User: The target is a PAS domain-containing protein from Halomonas sp.

Target sequence: MSIGPVELAHFWDLSPTGHAVVDEHGILLAANRTLANWMEEPPAALIGSPASELFTPTSRVLYLGLLAYRLAVGSRAEEIHLELAIPGGIPMPVLCSGRRIRYQGAHLVLLTLQEFSRKHAFEKEILEARQASEQHLKQREAR

Starting binder: MLTEEEIREKMFELFERIEEKHIFKMYRRFSNPEEVRKVEEQIEKDIEELAKLFEELFKVKKKKR

Co-folded model of the target and the binder:
């Protein structure tokens, strides 16, 4: 089986991971469909805006400071915990990784955003339910 | 008097502390709102400290012209 450039662009768009390309001024040049769907916007609506605006206020600090620092030092940043600012919804936790590349005489940043919340939120809910049950049992035993 | 390197080291440590607190609150957002609020207040204080370190870094770099 041979996969060509058209198919690869389509697969990028359907990746379970959010993908973005950011210019050296921090402006989104591209976003795949997965990321756009999370933000409840078409990809074209995200392009031209600062990438930092994808995130909640605290996450903007981490994006602009920590991610930028790691990219400047080593050209890579891996699994930084950020939250996407979801319109009208609960912020979505993601693991953000980035790589600085050179392209046509400029530096770009390739971002990946991996959905973090479903597995960890489920595990946390189960743990908290167990802890609450254990506390209620201890209170009944003490009575 | 802090050197540029010392200021950058302090900023890096502070970013890591902010990230740790951010992770903590992400896992507890719905189960313990009071604890999350306290952590958010600590993050705000850390961000204020970070802003002061950034100002110090800028001053040190300006003097080294």
């Amino acid at each position: 089986m041979s996969i060509g450039p058209v198919e690869l662009a389509h697969f990028w768009d359907l990746s379970p991971t959010g993908h973005a390309v950011v210019d050296e001024h921090g402006i989104l040049l591209a976003a795949n469909r997965t990321l756009a769907n999370w933000m409840e916007e078409p990809p074209a609506a995200l392009i031209g805006s600062p990438a930092s605006e994808l995130f909640t206020p605290t996450s903007r600090v981490l994006y602009l400071g920590l991610l930028a620092y790691r990219l400047a030092v080593g050209s890579r940043a891996e699994e930084i915990h950020l939250e996407l600012a979801i319109p009208g919804g609960i912020p979505m936790p993601v693991l953000c990784s980035g790589r600085r590349i050179r392209y046509q005489g400029a530096h770009l940043v390739l971002l990946t955003l991996q959905e973090f919340s479903r597995k960890h939120a489920f595990e946390k809910e189960i743990l908290e339910a167990r802890q609450a049950s254990e506390q209620h049992l201890k209170q009944r035993e003490a009575r | 008097m802090l050197t540029e390197e010392e200021i950058r080291e302090k900023m890096f440590e502070l970013f890591e502390r902010i990230e740790e607190k951010h992770i903590f609150k992400m896992y507890r957002r719905f189960s313990n709102p009071e604890e999350v609020r306290k952590v958010e207040e600590q993050i705000e204080k850390d961000i204020e400290e970070l802003a002061k370190l950034f100002e110090e870094l800028f001053k040190v770099k300006k003097k080294k012209r």

Reply: All structures here, and all verdicts on whether a mutation helps, hurts or leaves binding alone, are computed rather than measured.

User: What does H22R+M26F do in the binder's first helix?

Reply: It gives a poorer predicted binder, so the starting design remains the template. Neither sequence has a reliable placement on the target, leaving no contacts to explain the difference.

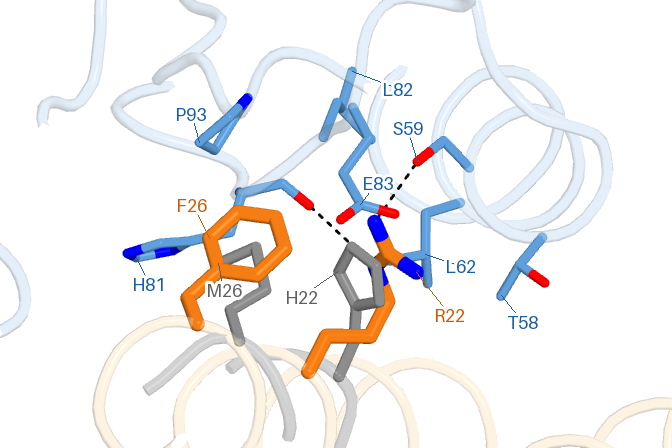
H22R+M26F near target Leu62, His81 and Glu83, with old side chains gray, new ones orange and target residues blue. Only one of the repeated predictions is pictured each time, with dashes for its possible hydrogen bonds; a bond that most other predictions lack is treated as absent in the text.

User: And E19M+I23V+I47S?

Reply: This is a predicted loss, and the template stays. Both helices give up some hydrophobic bulk, at positions 23 and 47, but with docking still uncertain the cause is unclear.

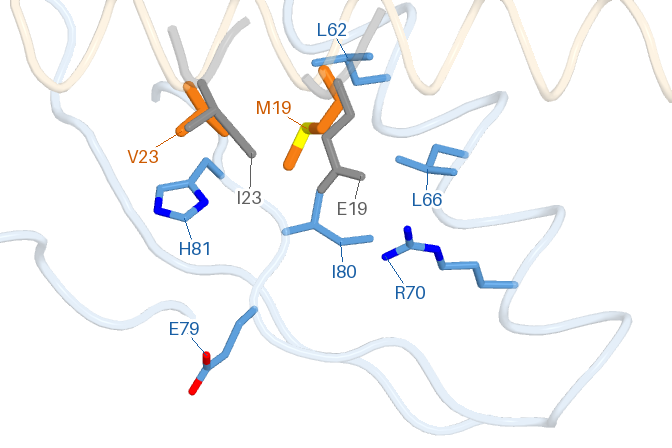
E19M and I23V near target Leu66, Arg70 and His81.

User: What about S31A+I43Q+L50E?

Reply: The modelled interaction gets weaker, so these are dropped. Making two hydrophobic residues of the second helix polar might disturb the binder's fold, though there is no trustworthy complex to consult.

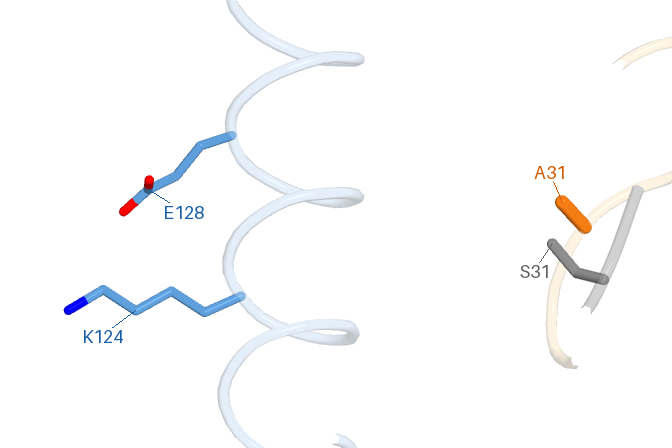
S31A near target Lys124 and Glu128.

User: How does F15M+Y27T+R28Q fare?

Reply: Predicted binding is about the same, and the template stands. The binder still finds no definite position, so this says little about the value of the two aromatic rings removed.

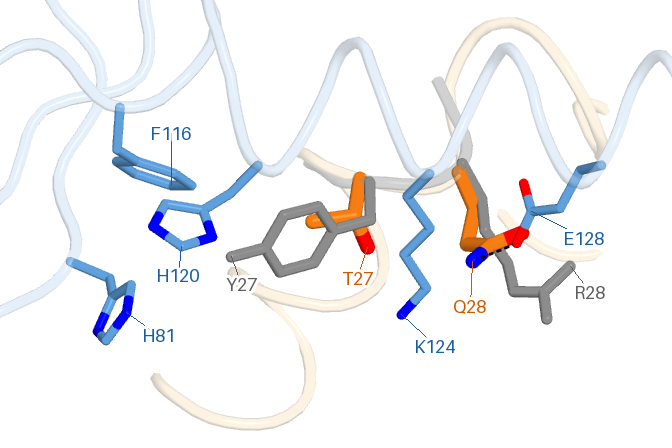
Y27T and R28Q near target His81, Phe116 and Lys124.

User: And R28W+R29K+L50V?

Reply: The prediction hardly moves, and the mutations are not kept. Binder Lys29 grazes target Pro91, while Trp28 and Val50 make no lasting contact.

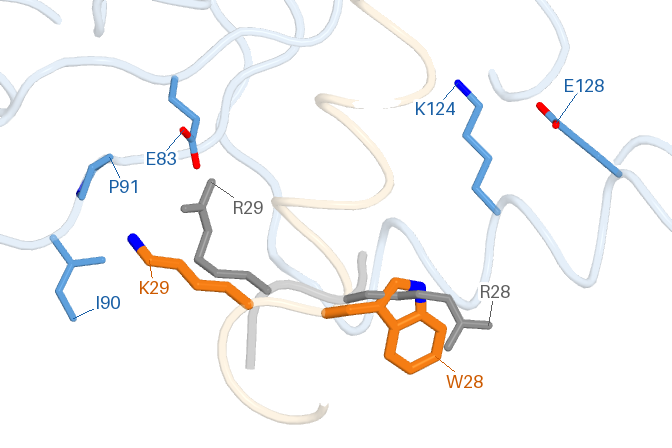
R28W+R29K near target Pro91, Lys124 and Glu128.

User: What happens with F15Y?

Reply: It is a better predicted binder and becomes the template. The binder now has a defined placement, with Tyr15 lying against Val61 and Gly65 on a target helix. Glycine has no side chain, which plausibly leaves room for a flat ring. The added hydroxyl shows no hydrogen bond to the target, so the contacts do not explain why it beats phenylalanine.

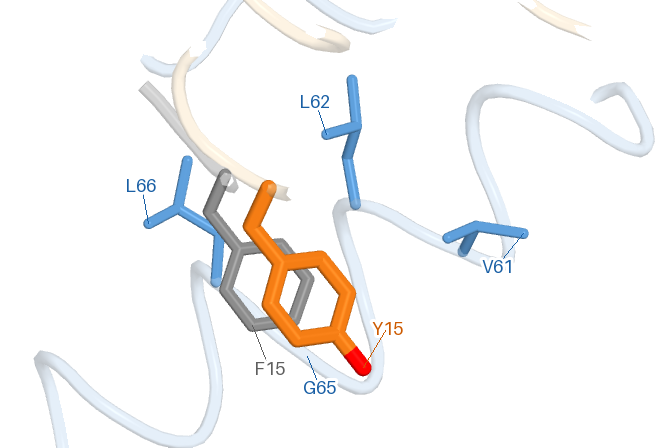
F15Y beside target Val61, Gly65 and Leu66.

User: What does H22N+M26I+F30Y do?

Reply: It brings a large predicted gain, and all three enter the template. Binder His22 touched target Thr58, Leu62, His81 and Glu83, with hydrogen bonds to Ser59 and the His81 backbone. The smaller Asn22 keeps only Thr58, Leu62 and that backbone bond. Ile26 covers the same target patch as methionine: His81, Glu83, Pro93 and Phe116. Binder Phe30 rested on target Ile90, whereas Tyr30 lies against Arg118 and hydrogen bonds to it.

That new bond and the less flexible isoleucine may both help, but the round cannot separate their contributions.

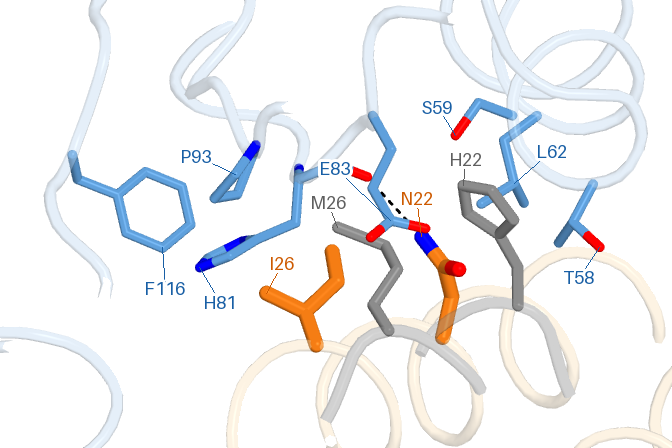
H22N and M26I among target Thr58, Leu62, His81 and Phe116.

User: And E19A+N32L?

Reply: The modelled interaction gets stronger, and both are carried forward. Binder Glu19 touched target Leu62 and Leu66 and formed a salt bridge with Arg70; Ala19 retains just Leu62. In the binder's loop, Leu32 brushes target Glu125, where asparagine had no steady partner, and binder Arg28 gains a salt bridge to Glu125. Alanine favors helices and may suit the leucine surface better than a charge does, though either mutation could be responsible.

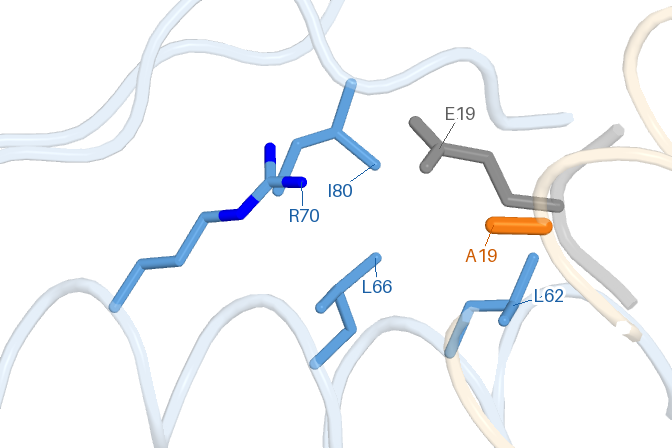
E19A near target Leu62, Leu66 and Arg70.

User: What about Y27W+S31V?

Reply: This is expected to be a much weaker binder and is discarded. Binder Tyr27 hydrogen bonded to target His81 and nestled against His81, Phe116 and Ala121; tryptophan reaches only Ala121. Val31 loses serine's hydrogen bond and contact with target Glu125, and binder Arg28 no longer rests against that glutamate. Both mutations remove a bonding hydroxyl, and the larger ring may also fit poorly.

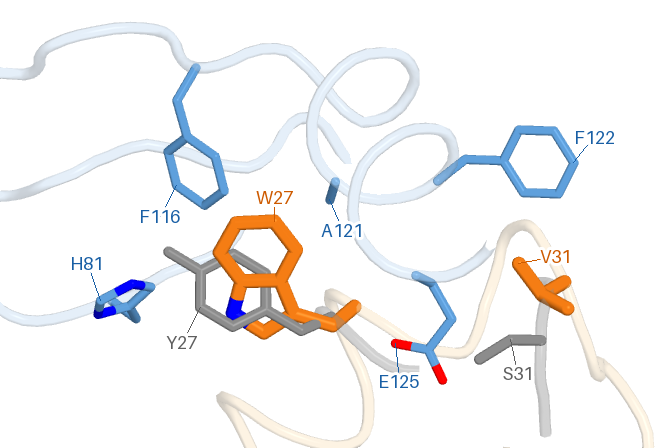
Y27W+S31V near target His81, Phe116, Ala121 and Glu125.

User: How does N22Y+R28G turn out?

Reply: It is a large predicted loss, so the template holds. Binder Tyr22 hydrogen bonds to target Thr56, Ser59 and Glu83, but asparagine's bond to the His81 backbone disappears. Gly28 gives up arginine's salt bridges to target Glu125 and Glu128 and only skims Leu127. The whole binder shifts: its Phe12 and Tyr15 reach target Leu66, while its Ile26 leaves Phe116 and its Ile43 leaves Thr58. The bulky ring may displace the helix, and glycine may loosen it.

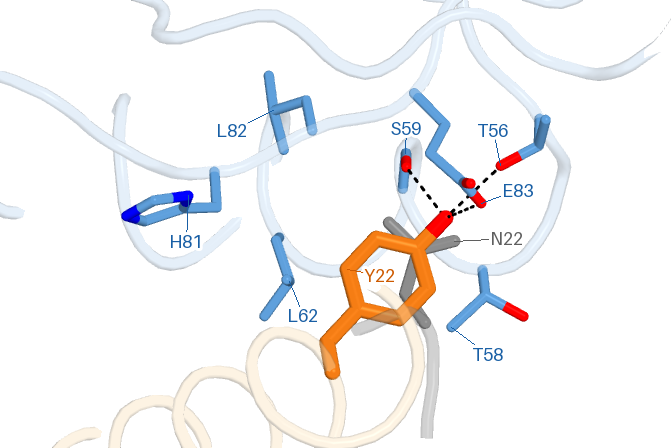
N22Y among target Thr56, Ser59, His81 and Glu83.

User: And F58A?

Reply: Predicted binding is essentially unchanged, and the template is retained. Neither side chain at this spot in the second helix engages the target, which probably explains the indifference. Elsewhere, binder Asn22 picks up contact with target Thr58.

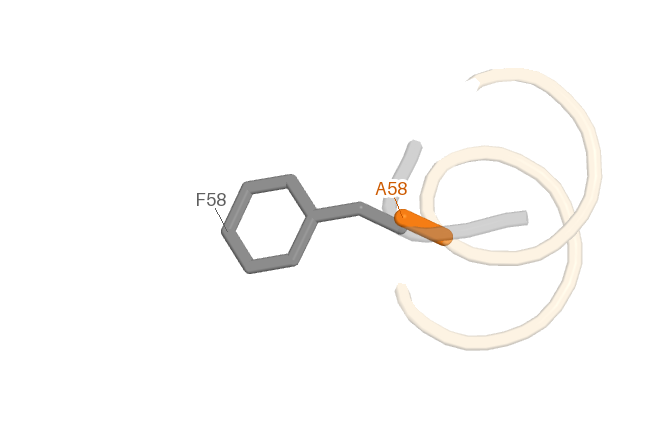
F58A, with no target residue close enough to be drawn.

User: What does F12Y+L32A+I47S do?

Reply: It makes a poorer predicted binder and is set aside. Binder Tyr12 keeps phenylalanine's contact with target Tyr69, adding Leu66 and a hydrogen bond to Arg70. Binder Tyr15 and Asn22 also reach target Leu66 and Thr58, respectively. However, Ala32 loses the light touch on target Glu125, and Ser47 loses isoleucine's hydrophobic contact with target Val61. Those losses may outweigh the additions.

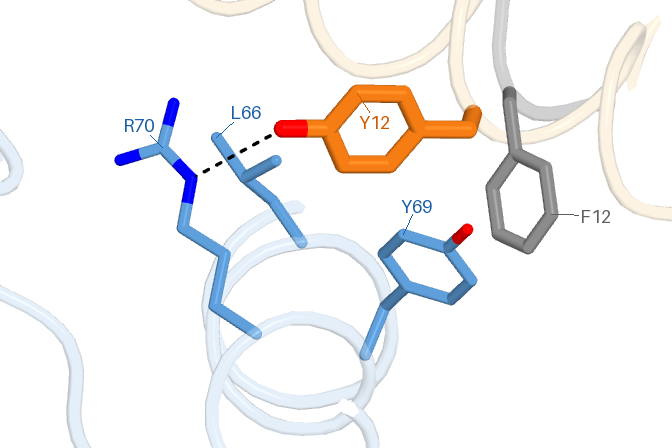
F12Y beside target Leu66, Tyr69 and Arg70.

User: What about Y27K+R28K+I47K?

Reply: The modelled interaction gets far weaker, and none is adopted. The binder no longer docks reliably. In the template, Tyr27 sits against target His81, Phe116 and Ala121, Arg28 pairs with Glu125 and Glu128, and Ile47 covers Val61. Lysine preserves the charge at 28, but probably suits the largely nonpolar surroundings of 27 and 47 badly.

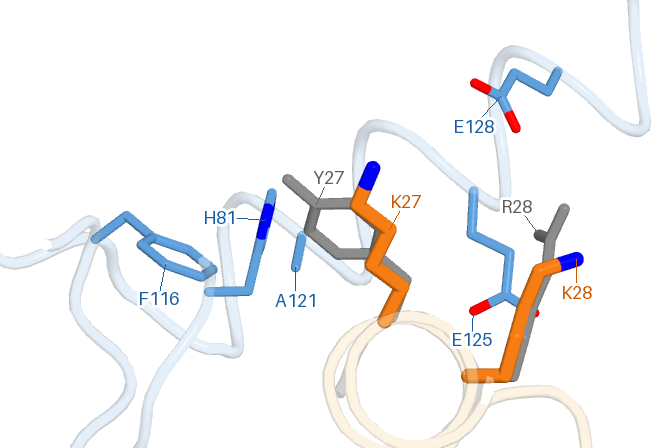
Y27K and R28K, laid onto the earlier design's pose, near target His81, Phe116 and Glu125.

User: And I18M+R28K+L32V?

Reply: A predicted loss leaves the template in place. Binder Met18 adds target Val61 to isoleucine's Leu62 contact, but binder Ala19 loses Leu62 and Val32 slips off target Glu125. Lys28 only grazes Glu125, with neither of arginine's salt bridges. Arginine's longer reach and broad charged tip may matter, although this round does not isolate it.

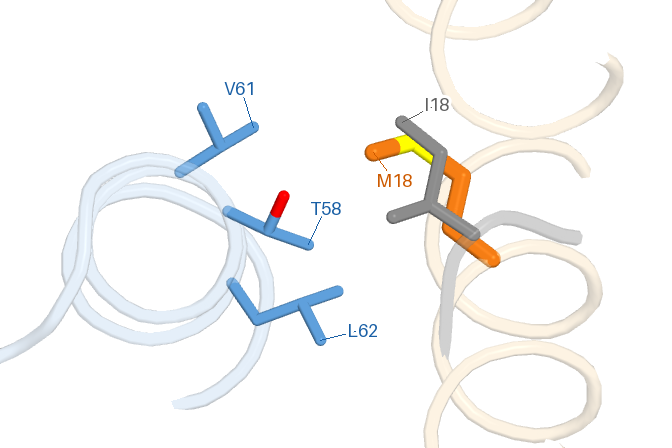
I18M beside target Thr58, Val61 and Leu62.

User: How does I23V+I26V+I47A fare?

Reply: It is a far poorer predicted binder and is not kept. Its placement becomes uncertain. In the template, Ile23 touches target His81, Ile26 touches His81, Glu83 and Phe116, and Ile47 touches Val61. Shortening all three together probably leaves too little surface to seat the binder.

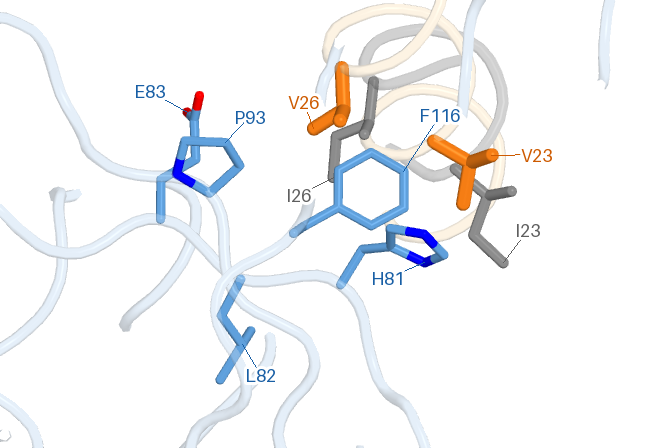
I26V and I23V near target His81, Glu83 and Phe116.

User: What happens with I23T+K25V+S31N?

Reply: This is expected to be a stronger binder and becomes the template. Binder Thr23 keeps isoleucine's contact with target His81, while Val25 gives up lysine's salt bridge to Glu83. Asn31 trades serine's hydrogen bond to target Glu125 for contact with Phe122.

Binder Arg28 also meets Phe122, keeping its salt bridge to Glu125 but losing the snug fit there and the bridge to Glu128. Binder Ile43 leaves target Thr58, while Ile26 gains Leu82 and a hydrogen bond from its own backbone to Arg118. Better seating around target Arg118 and Phe122 may repay the lost bonds.

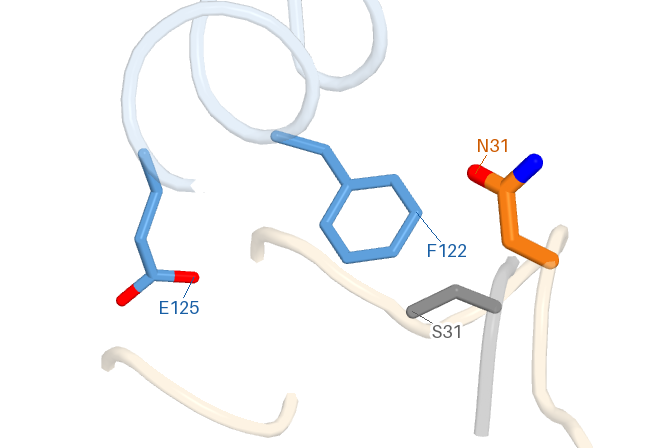
S31N near target Phe122 and Glu125.

User: Which design is best overall?

Reply: The one from that round, a far better predicted binder than the start, with a confidently modelled interface. It carries F15Y+E19A+H22N+I23T+K25V+M26I+F30Y+S31N+N32L.

Final binder: MLTEEEIREKMFELYERIAEKNTFVIYRRYNLPEEVRKVEEQIEKDIEELAKLFEELFKVKKKKR

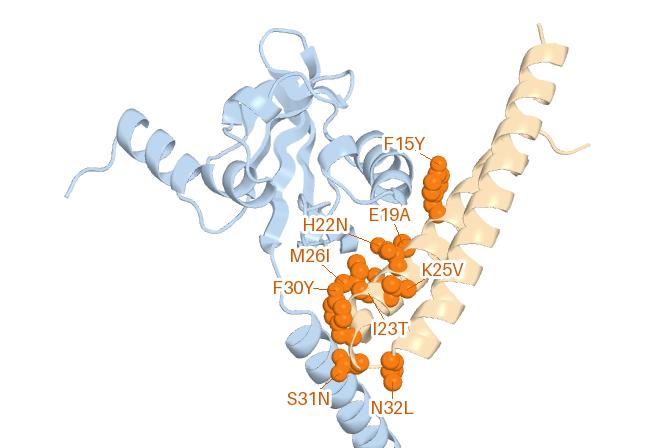
The final complex, with the target pale blue, the binder pale orange and side chains that differ from the start as orange spheres.

User: What does this target want from a binder?

Reply: The predictions favor one helix carrying the interface. At one end, binder Phe12 meets target Tyr69, Tyr15 covers Val61, Gly65 and Leu66, and Glu16 pairs with Arg70. Nonpolar Ile18 and Ala19 sit against target Leu62.

In the middle, they favor a compact Asn22 bonding to the target's His81 backbone, Thr23 against that histidine, and Ile26 and Tyr27 spanning His81 and Phe116. At the far end, binder Arg28 and Arg29 pair with target Glu125 and Glu83, Tyr30 lies on Ile90 and Arg118, and Asn31 meets Phe122.

They disfavor designs with a bulky residue at 22, tryptophan at 27, lysine or glycine at 28, or a shortened side chain at 26. They also disfavor small or charged replacements at 47, which may support the fold. These warnings all come from combined mutations, so each is tentative; only F15Y shows a predicted gain on its own.